The target was a NUDIX domain-containing protein from Actinomycetes.

Target sequence: MVDDLPSFIASLTRVRVSAGAIVRDLSGRILIVHPTYKSDWEIPGGCIEPGESPAAACGRELLEELALPSRRVDRMLCVDWVPPAPPWDGALGFVFDGGRLTPAEITQIRLPAGELDGYAFIAPSEVDDILIPRLARRVRAALAALESRSAPNYLESGCPSQIVGAAALQAGMVASVGRTLP

Starting minibinder sequence: MSKRERARELVESGLKSAANYFEPSDDEESLSHTVVSSSPGVRIVRVRRPNGSSVELKVYSTER

The predicted pose of the binder on its target:
């Protein structure tokens, strides 16, 4: 039995959290990076550290992964629930607006040797061609949020959660949601 | 040590699934990457999707 506050807190569910950034050039192309240890491309980012907020982690990763000066990353564009895929438990991925880079700032990009071996800027129309499907959906949702003033999206596997539960509809279950549909 | 650096070390030692420590790979799509030209600090990479379509990326490196 857990009889003290520290033990009780330790018994609560924890979720892995990451923070990534949509960083764009002046034409609106999106910065992607290539890790040395896999074939897939990613947006800049990484896991939070102990005691670190997702926004703080995003700023730290931009400095560590790109050598960009501390950037203000206070606008959340979306959060994505990545369901368990054993042996991996579930995780939350935050995406922030990392702003735009001028040509001068782009020339200053420095990747951490041994961790990232390249970067590229891709057009929004190329997102589905280059990123794995879940990340592509997440990036598209983040780009859509950039078009709105204050509407970050909650996602599950890159899909908006406000669509009436597609799995429940396919399984014949009806969610009784009284907000916009009967 | 960064999580990326740790993941690289594990992959190099034979634990290849560590490459997916943060973002599990989507098994639905397999991409291939071919370097089609290279010069100092820049390479052109062709990304080919399973459906046969491809796009070329201009990829920059900043190796020391």
């Amino acid at each position: 039995m857990v009889d003290d506050l520290p033990s009780f807190i330790a018994s609560l569910t924890r979720v892995r959290v990451s923070a990534g950034a949509i960083v764009r050039d002046l034409s609106g192309r999106i910065l992607i990076v290539h890790p040395t240890y896999k074939s897939d491309w990613e947006i800049p980012g990484g896991c939070i550290e102990p005691g670190e907020s997702p926004a703080a982690a995003c700023g730290r990763e931009l400095l560590e992964e790109l050598a960009l000066p501390s950037r203000r990353v206070d606008r959340m564009l979306c959060v994505d629930w990545v369901p368990p895929a054993p042996p991996w438990d579930g995780a939350l991925g935050f995406v922030f607006d990392g702003g735009r880079l001028t040509p001068a700032e782009i020339t200053q990009i420095r990747l951490p040797a041994g961790e990232l071996d390249g970067y590229a800027f891709i057009a929004p129309s190329e997102v589905d061609d280059i990123l794995i499907p879940r990340l592509a959906r997440r990036v598209r949702a983040a780009l859509a949020a950039l078009e709105s003033r204050s509407a970050p999206n909650y996602l599950e596997s890159g899909c908006p959660s406000q669509i009436v539960g597609a799995a429940a509809l396919q399984a014949g279950m009806v969610a009784s949601v009284g907000r916009t549909l009967p | 040590m960064s999580k990326r650096e740790r993941a690289r070390e594990l992959v190099e030692s034979g634990l290849k699934s560590a490459a997916n420590y943060f973002e599990p790979s989507d098994d639905e799509e397999s991409l291939s990457h071919t370097v089609v030209s290279s010069s100092p600090g820049v390479r052109i990479v062709r990304v080919r999707r399973p459906n046969g379509s491809s796009v070329e990326l201009k990829v920059y490196s900043t190796e020391r």

All structures and binding outcomes here were predicted from models, and none was measured.

The first trial made the replacements P24W/K58L/Y60L, and predicted affinity decreased against the starting design, which served as the reference. The binder's loop residue Pro24 had nestled against target Val82, Ala85 and Trp88, with a backbone hydrogen bond to Arg134. Tryptophan only grazed Arg134, and the binder shifted. In its third strand, position 58 stayed peripheral and Leu60 kept the contacts with target Tyr119, so the bulky tryptophan was a plausible, though unproven, cause.

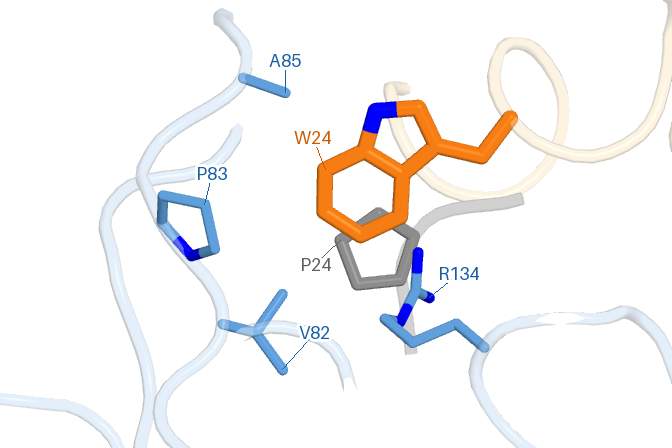
P24W near target Val82, Pro83, Ala85 and Arg134, with the old binder laid onto the new pose, the old side chain gray, the new one orange and target residues blue. The close-ups each come from a single predicted structure, whose polar contacts are dashed; a bond that most other predictions lack is treated as absent in the text.

With L31H/H33Q, predicted affinity was essentially unchanged. In the binder's loop, Leu31 had hardly reached the target, whereas histidine hydrogen-bonded to the backbone of target Asp129 and leaned on Ile130. In the first strand, Gln33 kept the hydrogen bond to target Trp41 and traded histidine's packing for a bond to the target's Ser39 backbone. Gains and losses apparently balanced, and the reference stood.

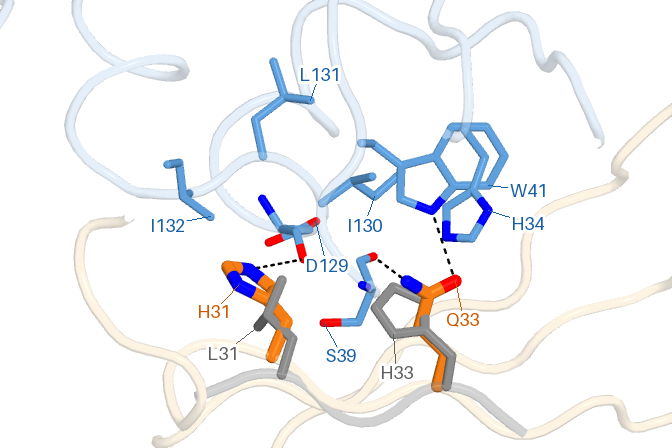
L31H/H33Q with target Ser39, Trp41, Asp129 and Ile130.

R8E/Y60E lowered predicted affinity. Arg8, in the binder's first helix, had rested on target Tyr37 and hydrogen-bonded to the Gly114 backbone. Glutamate, shorter and unable to donate that bond, made no lasting contact. Binder Glu60 still paired with target Tyr119, though the loss of its aromatic ring may also have mattered.

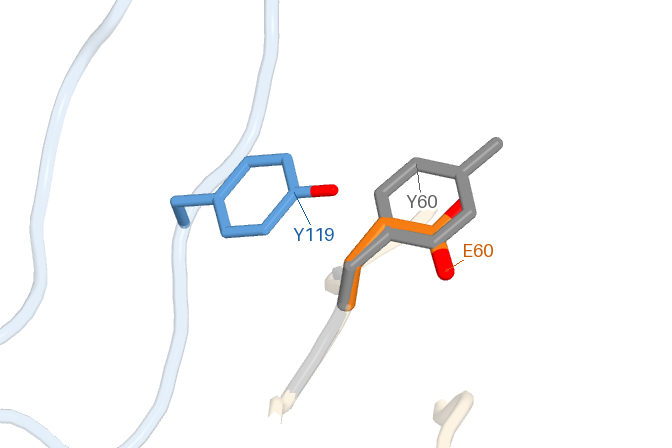
Y60E beside target Tyr119.

Predicted affinity also fell with A18Q/Y60A. Ala18, in the binder's second helix, had only brushed target Trp88, and glutamine found no stable partner. Binder Ala60 retained both the backbone hydrogen bond and some packing with target Tyr119. These contacts explained little, although a methyl group presumably covered less of Tyr119 than a ring had.

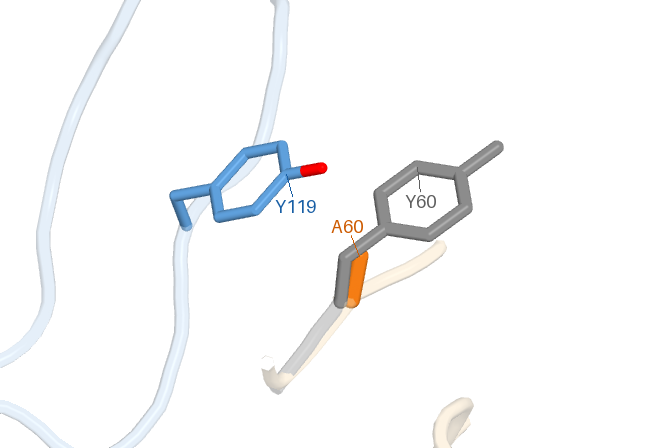
Y60A next to target Tyr119.

The K3Y/R8Q/N20L trial left predicted affinity about level. Binder Lys3, in the first helix, had touched target Cys47 and formed a salt bridge with Glu49; in a shifted pose, tyrosine lay against target Tyr37, Lys38 and Trp88. Binder Gln8 lost the arginine's contacts, while Leu20 in the second helix reached target Tyr37, replacing a marginal asparagine. New packing around that ring may have offset the lost polar bonds.

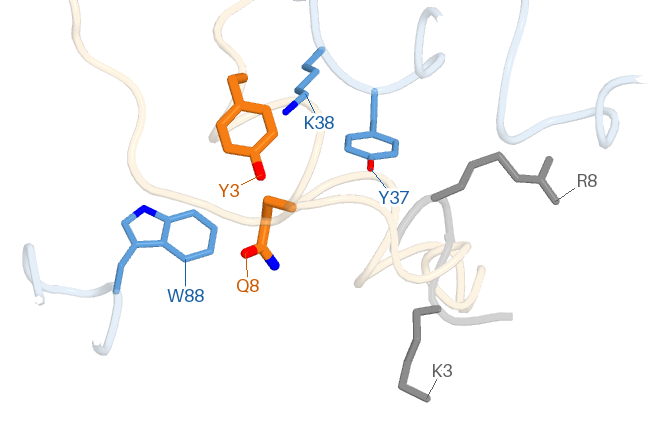
K3Y/R8Q near target Tyr37, Lys38 and Trp88, with the old binder overlaid on the new pose.

R4Q/R49E brought a decrease in predicted affinity. From the binder's first helix, Arg4 had made salt bridges with target Glu42 and Glu65 and hydrogen bonds to Tyr37 and the Gly45 backbone. Glutamine gave up this network and met only target Pro87. In the binder's second strand, Arg49 had bonded to the backbones of target Asp128 and Asp129, whereas glutamate put a negative charge beside Asp129. Both replacements removed positive charge from acidic surroundings, and either could have been responsible.

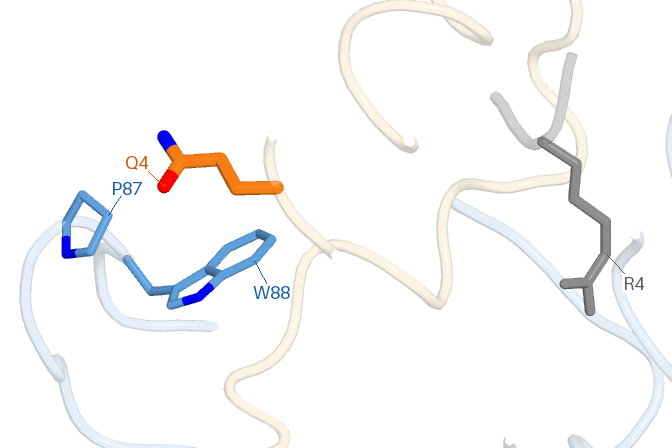
R4Q near target Pro87 and Trp88, with the old binder overlaid on the new pose.

Predicted affinity hardly moved with E5I/N20M/K58R. In the binder's first helix, Ile5 removed the like-charge contact between Glu5 and target Glu115 but offered nothing in its place. Binder positions 20 and 58 remained at the fringe of the interface. The pose changed, exchanging some contacts for others without evident benefit.

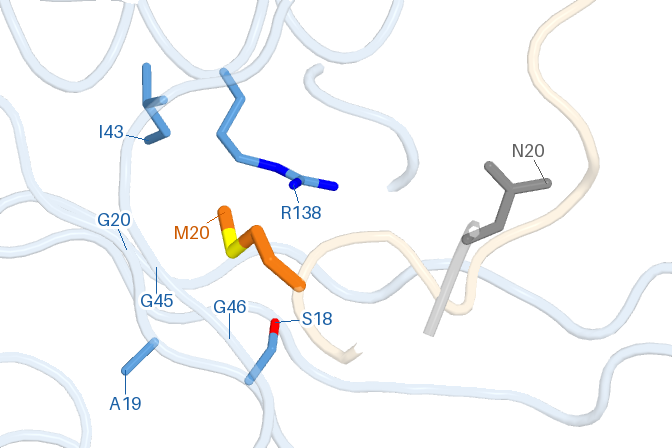
N20M near target Ser18, Ile43, Gly45 and Gly46, with the old binder overlaid on the new pose.

The next trial, L31F/R43A, decreased predicted affinity. Binder Phe31 packed against target Asp129, Ile130 and Leu131, more fully than leucine had. However, alanine in the binder's second strand erased the salt bridge and hydrogen bond from Arg43 to target Asp117. That loss, or the accompanying shift in pose, probably outweighed the added packing.

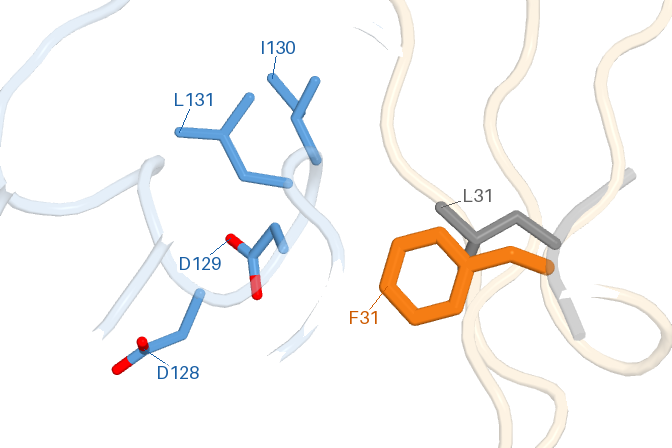
L31F with target Asp128, Asp129, Ile130 and Leu131.

For R4M/E5V, predicted affinity stayed about the same. Neither hydrophobic side chain held on to the target, so the whole Arg4 network disappeared, along with the repulsion at Glu5. The binder resettled, its Asn20 making a backbone hydrogen bond with target Cys47 and its Tyr21 meeting target Ser18 and Gly20. Losing Arg4 could evidently be compensated, perhaps by these contacts and the relieved repulsion.

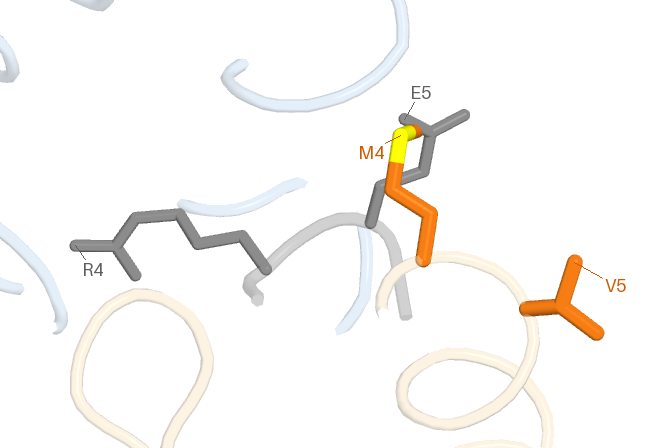
R4M/E5V, with the old binder overlaid on the new pose and no target residue close enough to draw.

R4K/E23L reduced predicted affinity. Binder Lys4 preserved the charge but made no persistent contact, suggesting that the acidic site suited arginine's broad, multiply bonding guanidinium group. In the binder's loop, Leu23 lost glutamate's salt bridges to target Arg134 and Arg138, instead touching Trp88 and bonding to Arg134 through its backbone. The two costs could not be separated.

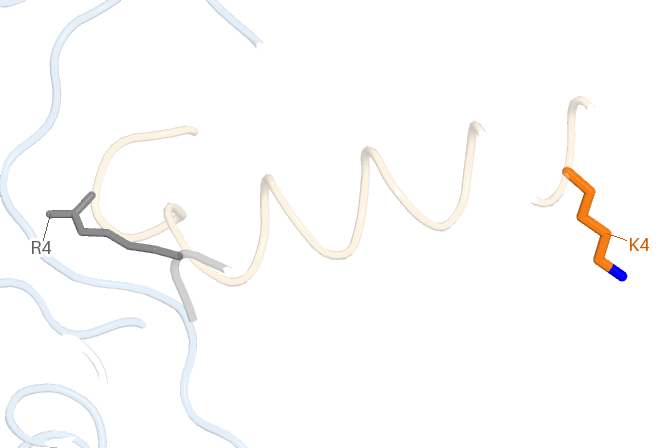
R4K, with the old binder overlaid on the new pose and no target residue within drawing range.

L31H/H33Q/V55S increased predicted affinity, and all three replacements were carried into a new reference. Val55, in the binder's third strand, had sat against target Ile130, which serine scarcely reached. Binder His31 now lay along target Ile130, Leu131 and Ile132 and hydrogen-bonded to Ser39 and the Ile130 backbone, while binder Gln33 bonded to target His34 and Trp41. Because L31H/H33Q alone had been neutral, V55S made the difference in this background. The smaller side chain may have let the other two settle more closely.

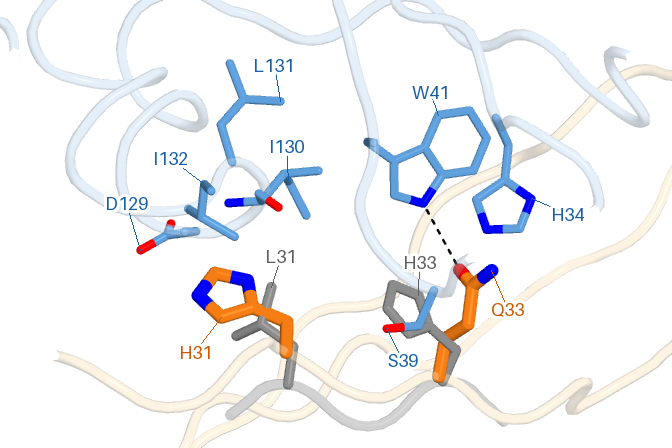
L31H/H33Q with target His34, Ser39, Trp41, Ile130, Leu131 and Ile132.

Adding E5Q/P24R produced a large increase in predicted affinity, and this design became the reference. Binder Glu5 had lacked a stable contact in the previous reference, whereas neutral glutamine rested on target Glu115. Nearby, binder Ser2, Lys3 and Arg4 regained bonds to target Glu115, Glu49 and Tyr37, respectively. Binder Arg24 kept proline's contacts with target Trp88 and Arg134 and added a hydrogen bond to the Pro83 backbone, despite sharing the charge of Arg134. A better seated helix, the new loop bond or both could account for the gain.

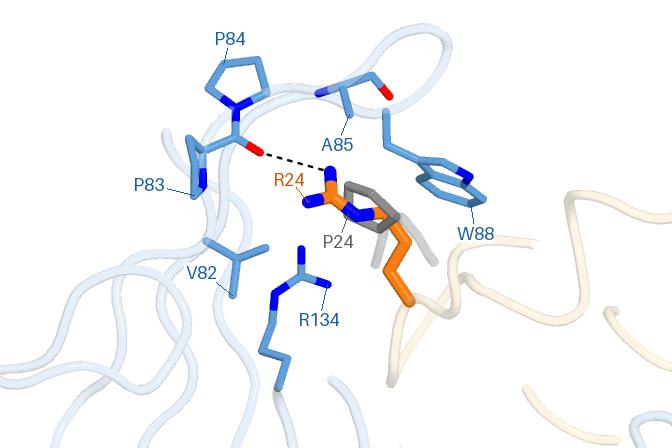
P24R with target Val82, Pro83, Ala85, Trp88 and Arg134.

Against this reference, S17Y/R24E/Y60Q lowered predicted affinity. Binder Glu24 formed salt bridges with target Arg16 and Arg134 but lost the hydrogen bonds to Pro83 and Arg134. In the binder's second helix, Tyr17 reached target Pro87 where serine had done little, and binder Gln60 stayed paired with target Tyr119. The attractive new contacts did not explain the decline; the lost hydrogen bonds or the missing ring at position 60 might.

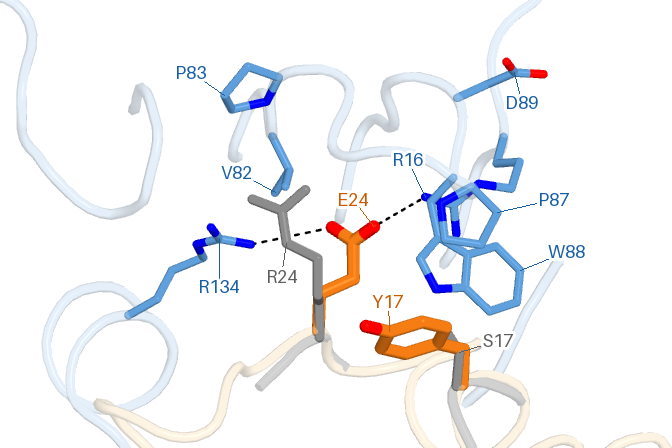
R24E/S17Y with target Arg16, Pro83, Pro87, Trp88 and Arg134.

With R8H/E29Q/V59I, predicted affinity dropped sharply. Binder His8 stayed on target Tyr37 and bonded to Thr36, but no longer reached Gly114. The binder's loop residue Gln29 still touched target Pro133, and its third-strand Ile59 still met target Trp41 and Gly118. Elsewhere, binder Ser30 and His31 lost hydrogen bonds to the target's Ser39–Asp40 segment, so part of the cost may have been indirect.

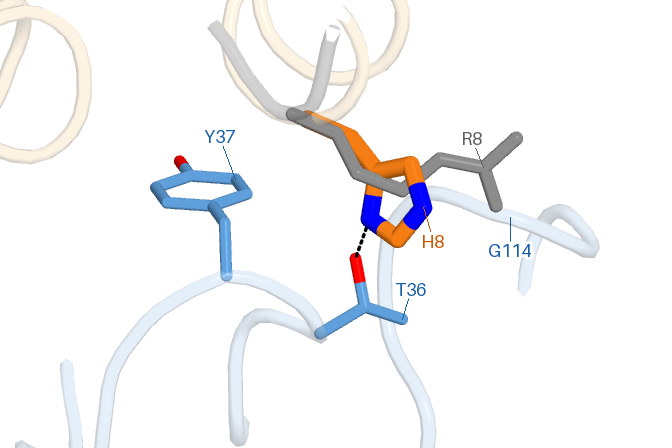
R8H with target Thr36, Tyr37 and Gly114.

R24M/S55N/L57Y caused another large decrease in predicted affinity. Binder Met24 remained against target Trp88 but could not donate arginine's bond to Pro83, and binder Asn55 stayed marginal. In the binder's third strand, Leu57 had fitted against target Trp41 and Ala120, whereas the larger tyrosine lay on Ile122 and Ile130. Hydrogen bonds to target Asp40 were again lost, hinting that they mattered, though no single replacement could be blamed.

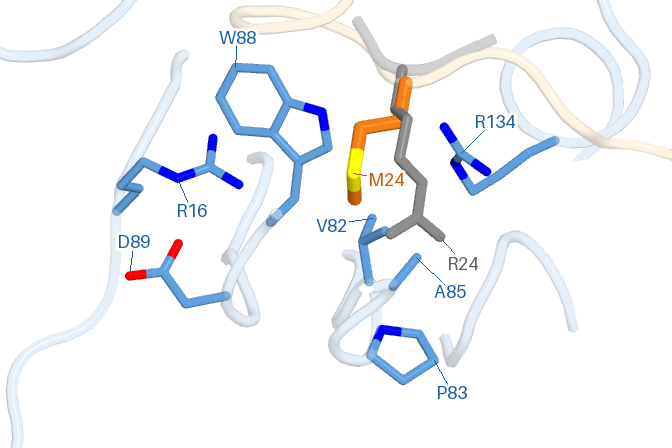
R24M with target Arg16, Pro83, Trp88 and Arg134.

In the R4Y/Q5T/E23F trial, predicted affinity fell steeply. Binder Tyr4 and Thr5 made no lasting contacts, abandoning target Glu42, Glu65 and Glu115, and neighboring binder residues let go as the pose shifted. Binder Phe23 found target Arg16 and Trp88 but lost the salt bridge to Arg138 and the backbone bond to Lys38. Aromatic packing seemed a poor substitute for these polar networks.

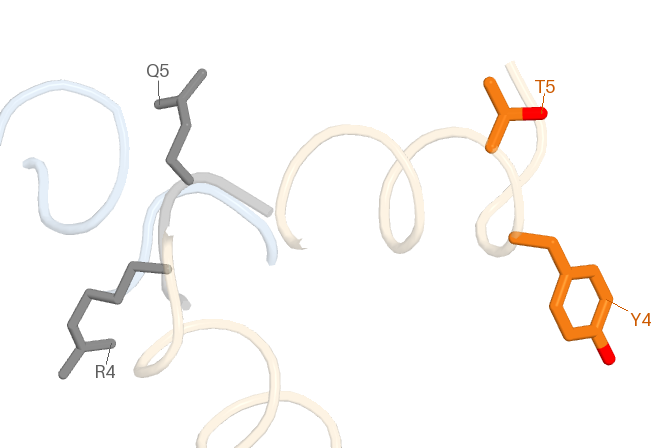
R4Y/Q5T, with the old binder overlaid on the new pose and no target residue near enough to draw.

The best design overall carried E5Q/P24R/L31H/H33Q/V55S, with a confidently modeled interface and a predicted affinity far above that of the start.

Final sequence: MSKRQRARELVESGLKSAANYFERSDDEESHSQTVVSSSPGVRIVRVRRPNGSSSELKVYSTER

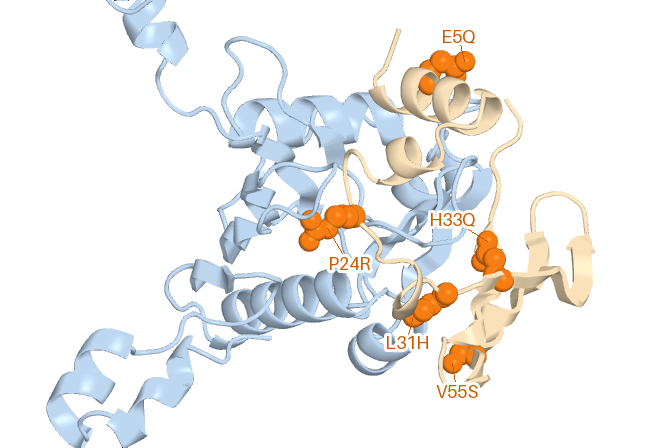
The whole final complex, with the target pale blue, the binder pale orange and side chains that differ from the start as orange spheres.

Since replacements came in groups, most single-position preferences remained inferences. In the binder's first helix, the predictions favored Arg4 facing target Glu42 and Glu65, Arg8 spanning target Tyr37 and Gly114, and a neutral polar residue at 5 beside target Glu115. In the binder's loop, they favored glutamate at 23 for target Arg138 and arginine at 24 for target Pro83 and Trp88. Hydrogen-bonding His31 and Gln33 helped once paired with a small serine at binder position 55. Along the binder's strands, the preferred set was Arg43 and Arg49 for target Asp117 and Asp129, compact aliphatic Leu57 and Val59 against target Trp41, and Tyr60 on target Tyr119.

The predictions argued against hydrophobic residues in place of binder Glu23 or Arg24, extra bulk at 57, removing the ring at 60, and disturbing the loop's bonds to target Asp40. They also disfavored giving up an interface arginine, a loss that was tolerated only when other contacts formed and never accompanied a gain in predicted affinity.